Nanobody design against a Sphingomonadaceae tRNA-specific adenosine deaminase

A phenylalanine in the N-terminal loop was the most distinctive residue of this site on the tRNA-specific adenosine deaminase from Sphingomonadaceae. Prolines flanked it, and the site continued across tyrosine-bearing strands to a pair of glutamates. Every structure and binding effect described here was predicted by computation, not measured.

Target sequence: MATPFPLPAPMRRALELARAAQAANEVPIGAVVTRDGVIIGEGENRNRRDCDPTAHAEMVAMRAAAVRLHDFRLTGCDLWVTLEPCPMCAGAISHARIARLYYGAADPKGGAIEQGPRLFMQPQCLHRPEVYAGLAEAEASALLRDFFAARR

Starting nanobody: QVQLQESGGGLVQAGGSLRLSCAASGTDRIFNIAGWYRQAPGKERELVAGIMSNGGAYYADSVKGRFTISRDNAKNTVYLQMNSLKPEDTAVYYCAVLYLRTGRGGRSKSYWGQGTQVTVSS

Predicted starting complex, target first:
């Protein structure tokens, strides 16, 4: 019997946000920021709705958390996102001093963590989170494939 | 190959306590996330508790406040302390561990134990 591994609540929430983005005709990517296990920022992809090329789920979630904490630094926080961060978001994650990054699906075309520029391995990256990839990967990947298949 | 050895199950009277252990062998890697599921006869396997690499824990509502999950990275082991046991806790308890990719590629991989019986008599 194949029982799915139990997901931590933050990743379940990130997947819900990804589905909300899909329902709003956005790329289905969701993200949350936690501190001490408490969600303090949430985000979903909003590029189309906000006419903002930088409105990625990670950016939205980190901005909300920064406002909540009254600080531009998210030291000690975890970021949970359904898709491998792109170069922009990887840079933002470093600037935010995120302690740990959890992500689901790899992104061969736009990802910047385990492929492409591998930003956290570059000498210019002054703060590097711990990275954990593949959490809920099958579900996150399927959501993205279904979204793009429906739109060609 | 990663192998999980569960121990600590058995028969206990209601109100009693047990401590389950699950040791991972066959690897130098420390699991990133570990958890316990349980399955009573005729029922589906359900989440009991999970613990992340930073020690953050999460629990099913039915056990919150009575069970505590912990980990000992030096021993590559996860524990489940079960207090105030009820007959409804009777089940086979399964340990699971998850290894995640750390930015060097590859695939995430989970492993499951064989299960240990917990029986709570009234």
């Amino acid at each position: 019997m194949a029982t799915p591994f139990p997901l931590p609540a933050p990743m379940r929430r990130a997947l819900e946000l990804a589905r909300a983005a899909q329902a709003a005709n956005e790329v289905p990517i969701g993200a949350v920021v936690t501190r001490d296990g408490v969600i303090i920022g949430e985000g979903e992809n909003r590029n189309r709705r906000d006419c903002d090329p930088t409105a990625h789920a990670e950016m939205v979630a980190m901005r909300a958390a920064a406002v909540r904490l009254h600080d531009f630094r998210l030291t000690g926080c975890d970021l949970w996102v359904t898709l491998e961060p792109c170069p922009m978001c990887a840079g933002a994650i470093s600037h935010a001093r995120i302690a740990r990054l959890y992500y689901g699906a790899a992104d061969p075309k736009g990802g910047a963590i385990e492929q492409g520029p591998r930003l956290f391995m570059q000498p210019q990256c002054l703060h590097r989170p711990e990275v954990y990839a593949g959490l809920a990967e099958a579900e996150a990947s399927a959501l993205l494939r279904d979204f793009f298949a429906a739109r060609r | 190959q990663v192998q999980l050895q569960e121990s600590g199950g058995g028969l206990v009277q209601a109100g009693g306590s047990l401590r389950l252990s699950c040791a991972a062998s066959g690897t130098d890697r420390i699991f990133n996330i570990a958890g316990w599921y349980r399955q009573a006869p005729g029922k589906e396997r359900e989440l009991v508790a999970g613990i992340m690499s930073n020690g953050g824990a999460y629990y099913a509502d039915s056990v919150k406040g009575r069970f505590t999950i912990s980990r000992d990275n030096a021993k590559n082991t996860v524990y489940l302390q079960m207090n105030s046991l009820k007959p409804e806790d009777t089940a086979v308890y399964y340990c699971a561990v998850l290894y995640l990719r750390t930015g060097r590629g590859g695939r995430s991989k989970s492993y499951w134990g064989q299960g240990t019986q917990v029986t709570v008599s009234s």

Numbering ran sequentially along each chain, without an antibody scheme. Initially, binder Ile33, Ala96 and Leu98 surrounded that phenylalanine, Phe5, while CDR3 also lay along target residues 132 to 135. Each round modified the baseline, the best design so far.

In round 1, Gly103→Arg came out ahead in the prediction and entered the baseline. This CDR3 glycine had no consistent partner, whereas arginine rested against target Val131, though near the similarly charged Arg128. Binder Tyr37 also gained contact with Phe5, and binder Ser108 lost its hydrogen bond to target Gly134. The benefit may have reflected these adjustments as much as the side chain itself.

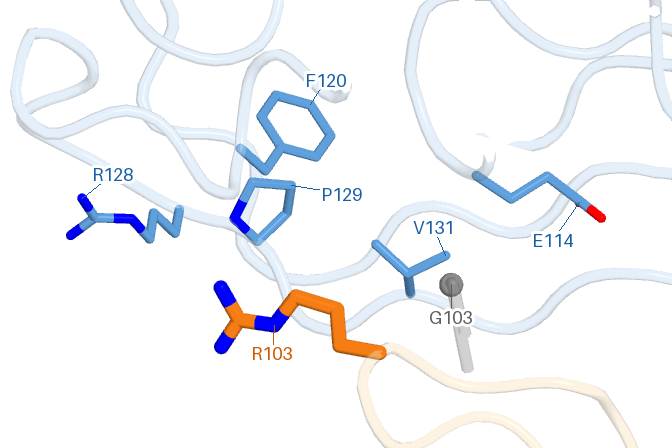
Gly103→Arg near target Arg128 and Val131, with the old residue gray, the new one orange and target residues blue. Throughout, dashed lines are the polar contacts of just the one model drawn; the text goes by what most predictions agree on, which may be fewer bonds.

Round 2 combined Met52→Asp, Ala96→Met and Leu100→Trp, and predicted binding was far weaker. In the target, CDR2's Met52 had touched Trp80, while CDR3's Ala96 had met Phe5 and Leu100 had covered Tyr132 through Leu135. The variant could not be placed reliably. Added charge or bulk at these largely nonpolar contacts were plausible but inseparable causes.

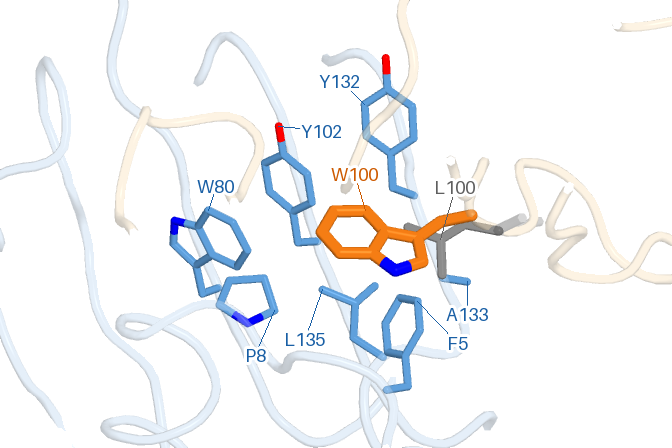
Leu100→Trp with target Tyr132, Ala133 and Leu135.

In round 3, Asn32→Asp, Arg103→Gly and Lys109→Tyr together underperformed in silico. Asp32 in CDR1 sat more firmly against target Tyr132, but binder Thr102 left that ring, Gly103 only grazed the target, and position 109 stayed unengaged. Looser CDR3 contact might have contributed, though no replacement was isolated.

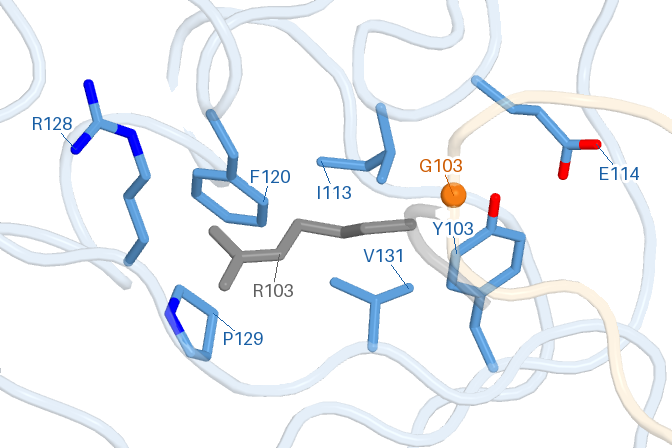
Arg103→Gly with target Ile113, Glu114 and Val131.

Round 4's Ile30→Ser was predicted to be neutral and was not kept. Neither side chain at this CDR1 position engaged the target steadily, and a new contact between binder Ile33 and target Pro8 brought no evident benefit.

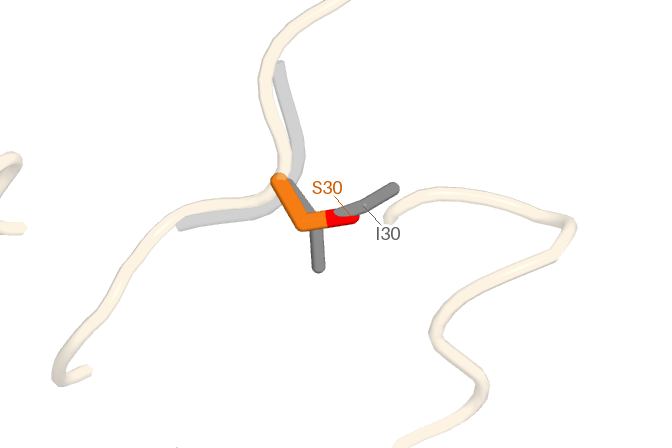
Ile30→Ser, with no target residue close enough to draw.

Thr102→Gly, in round 5, left predicted binding about the same, so the baseline stood. This CDR3 position gave up target Tyr132 and merely brushed Glu114 and Val131. Perhaps in compensation, binder Arg104 reached target Met121, and binder Arg103 was no longer close to Arg128.

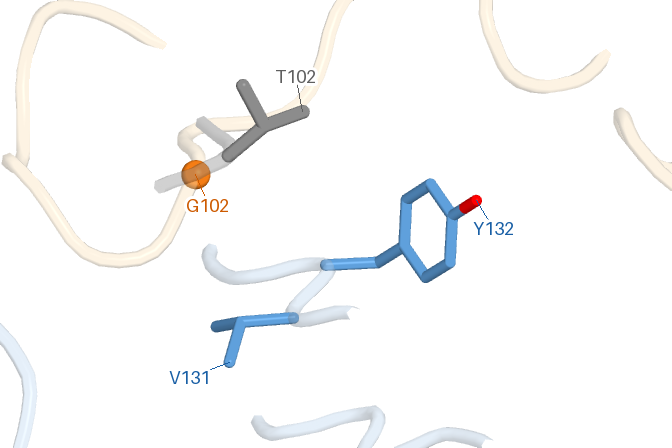
Thr102→Gly beside target Val131 and Tyr132.

Round 6 introduced Asn32→Tyr, whose predicted effect was positive, and it was carried forward. Asparagine had only skimmed target Tyr132, but the ring lay against target Tyr102, Tyr132 and Leu135, suggesting that an aromatic face suited this hydrophobic patch. The nanobody also shifted: its Ser53 gained a hydrogen bond to Tyr102 and its Leu47 reached Phe5, while its Tyr58 lost a hydrogen bond to the target's Pro6 backbone.

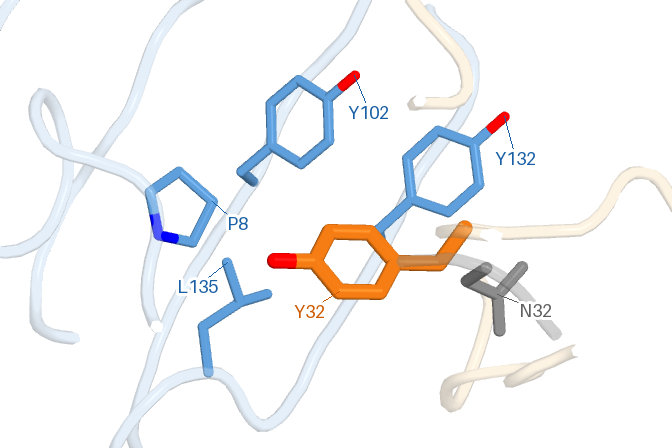
Asn32→Tyr among target Pro8, Tyr102, Tyr132 and Leu135.

Round 7 brought Ile30→Ser, Met52→Leu and Leu98→Ser, which outperformed the baseline in silico and were all kept. Position 30 remained peripheral, Leu52 retained target Pro8 but lost Trp80, and Ser98 in CDR3 gave up close contact with Phe5. Binder Asn54 gained a backbone hydrogen bond to target Tyr102. CDR2 may have settled better, but the contacts explained the gain only partly and singled out no replacement.

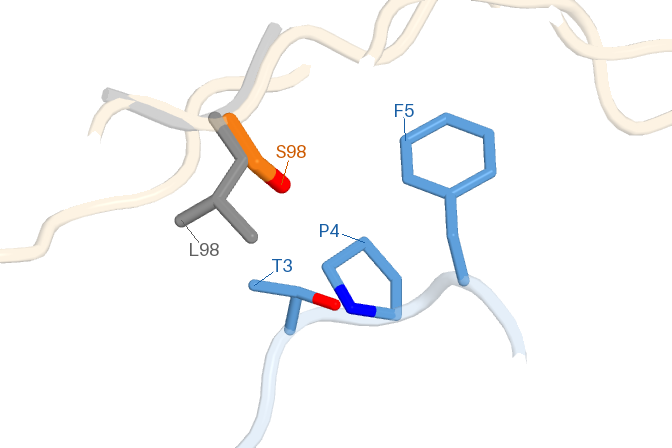
Leu98→Ser beside target Thr3, Pro4 and Phe5.

In round 8, Ala34→Phe, Thr102→Met and Arg104→Ile came out behind in the prediction. Phe34 in CDR1 reached Phe5 no better than alanine had, Met102 found no stable partner, and Ile104 exchanged target Met121 for Arg118. Losses elsewhere, including Asn54's backbone hydrogen bond and Tyr32's contact with Tyr132, possibly accounted for the decline.

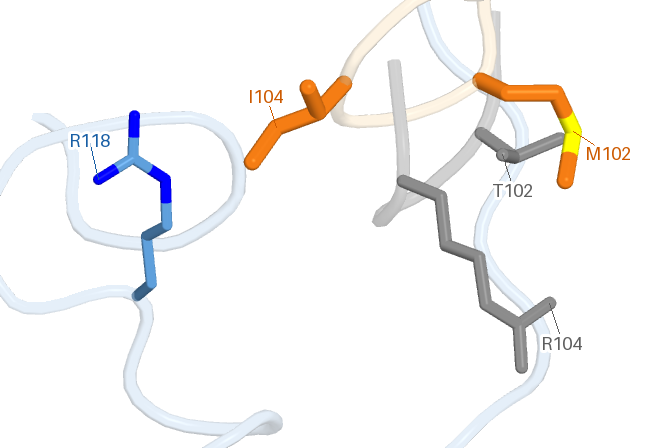
Arg104→Ile and Thr102→Met with target Arg118, the old binder superimposed on the new pose.

Ser53→Leu, Asn54→Arg and Leu100→Ile, in round 9, were predicted to be strongly deleterious together. The CDR2 pair lost hydrogen bonds to target Tyr102 and Asp78. Arg54 formed a salt bridge with target Glu130 but also approached the positive target Arg100, and Ile100 lacked leucine's contact with Ala133. Lost polar pairing, repulsion and poorer fit could each have contributed.

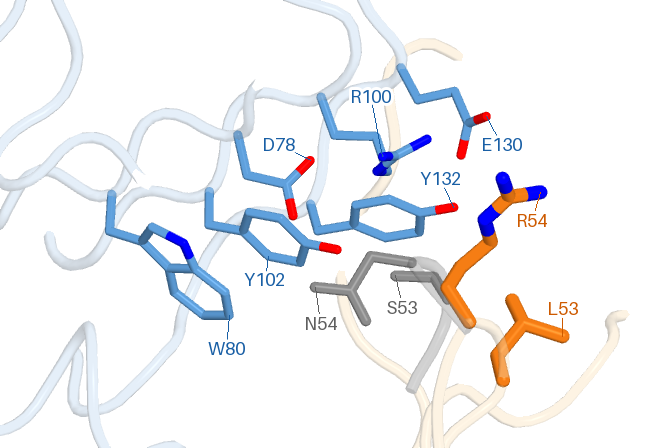
Asn54→Arg and Ser53→Leu with target Asp78, Arg100, Tyr102 and Glu130.

Round 10 tested Leu100→Asp alone, with a large negative predicted effect. Leucine had covered target Tyr132, Ala133 and Leu135, whereas aspartate made no lasting contact. The pose moved, and binder Arg103 lost its contacts with target Phe120 and Met121. This nonpolar surface probably could not repay the cost of stripping water from a carboxylate.

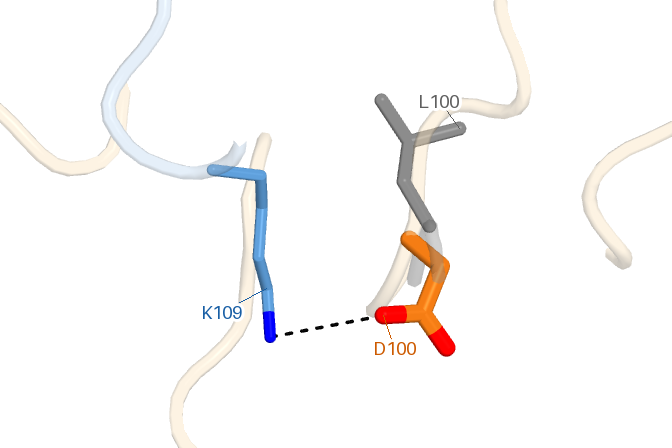
Leu100→Asp with target Lys109, the old binder superimposed on the new pose.

In round 11, Arg103→Gly on its own came out level in the prediction, and arginine stayed. It had contacted target Phe120, Met121 and Val131 and hydrogen-bonded to the Pro129 backbone, while glycine made only glancing contacts. The contacts did not explain this tolerance; arginine's earlier advantage apparently depended on the surrounding design.

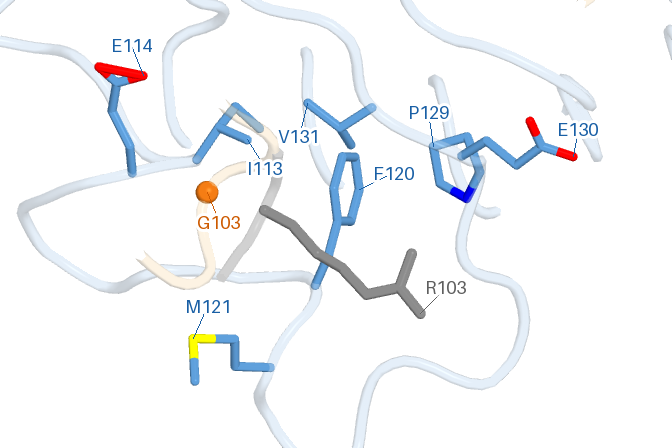
Arg103→Gly with target Phe120, Met121, Pro129 and Val131.

With Tyr32→Arg, Arg101→Leu and Arg103→Lys in round 12, predicted binding became much weaker, and no dependable pose emerged. The combination removed both the CDR1 aromatic ring and the charge behind binder Arg101's salt bridges to target Glu114 and Glu137. Either loss could have mattered.

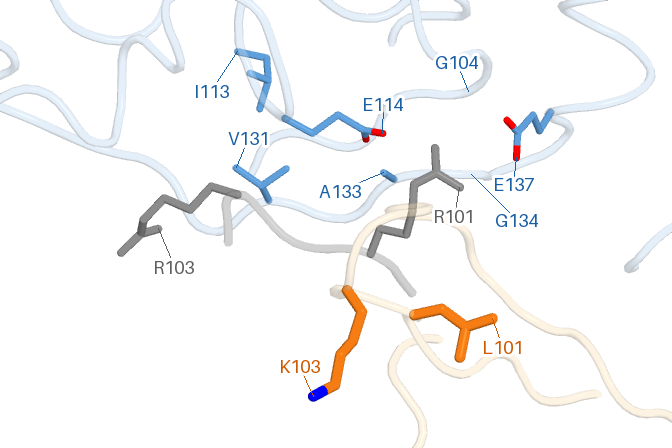
Arg101→Leu and Arg103→Lys with target Glu114, Val131, Ala133 and Glu137.

Round 13's Leu52→Arg, Ala96→Gly and Thr102→Ser underperformed the baseline in silico. Arg52 still touched Pro8 and position 102 remained marginal, but Gly96 no longer reached Phe5. Binder Leu47 also left Pro6, and Asn54 lost its backbone hydrogen bond. A looser hold on the target's N-terminal loop was one possible reason.

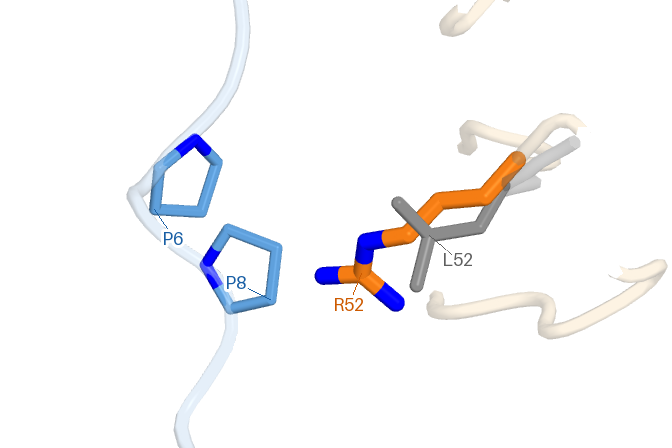
Leu52→Arg beside target Pro6 and Pro8.

Arg103→Ala, in round 14, was predicted to be neutral and was not adopted. Alanine lost arginine's other contacts but kept Val131, and its backbone hydrogen-bonded to target Arg118. As with glycine, this suggested that the baseline did not need a long, charged side chain here.

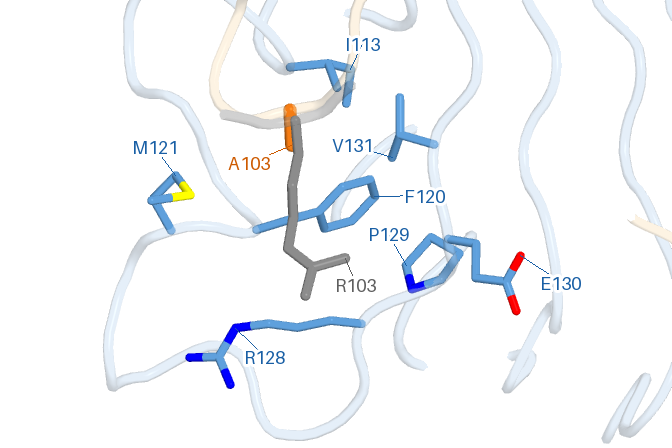
Arg103→Ala with target Phe120, Met121 and Val131.

In round 15, Arg101→Ser fell far behind in the prediction. The salt bridges to Glu114 and Glu137 disappeared, as did the backbone-to-backbone hydrogen bond with Ala133, and nearby binder Arg103 lost much of its contact. Arginine's reach and charge therefore seemed to anchor CDR3 against the target.

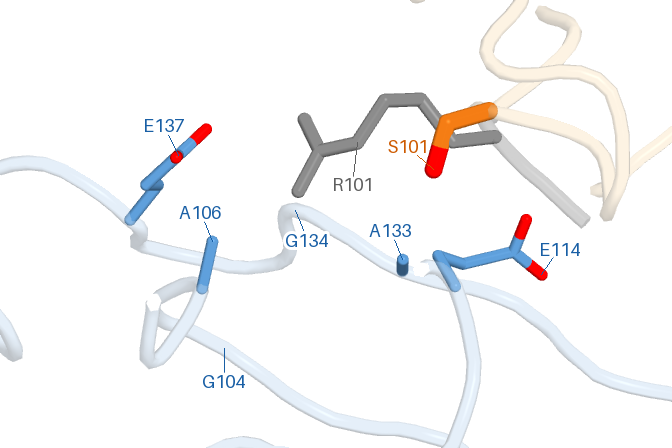
Arg101→Ser with target Glu114, Ala133 and Glu137.

The best design overall came from round 7 and carried Ile30→Ser, Asn32→Tyr, Met52→Leu, Leu98→Ser and Gly103→Arg. Its predicted binding was far stronger than the starting nanobody's, and its interface was modelled with confidence.

Final sequence: QVQLQESGGGLVQAGGSLRLSCAASGTDRSFYIAGWYRQAPGKERELVAGILSNGGAYYADSVKGRFTISRDNAKNTVYLQMNSLKPEDTAVYYCAVSYLRTRRGGRSKSYWGQGTQVTVSS

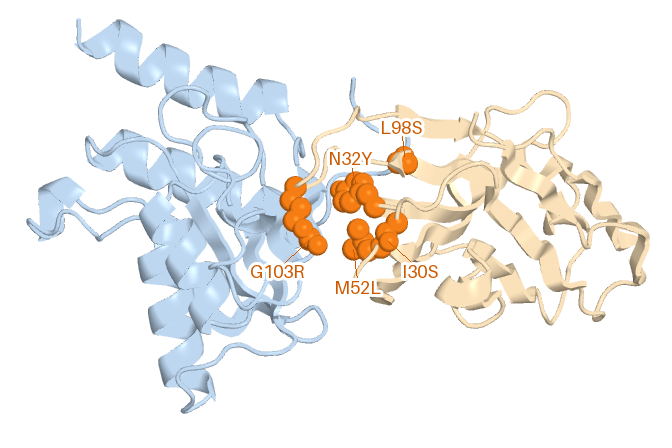
The final complex, with the target pale blue, the binder pale orange and side chains that differ from the start as orange spheres.

The predictions favored a binder with arginine at 101 to pair with the target's glutamates, leucine at 100 over Tyr132, Ala133 and Leu135, and tyrosine at 32 against the target's tyrosines. Single replacements supported each of these. Less directly, combined replacements favored small hydrogen-bonding residues at binder positions 53 and 54, leucine at 52, and alanine at 96, which joined Ile33, Tyr37 and Leu47 around target Phe5. Binder positions 30, 102 and, in the improved design, 103 tolerated small residues. The clearest things to avoid were an acidic side chain at 100 and loss of the arginine at 101. Combinations that put bulk and positive charge at 53 and 54, or aspartate at 52 with larger residues at 96 and 100, were also strongly disfavored.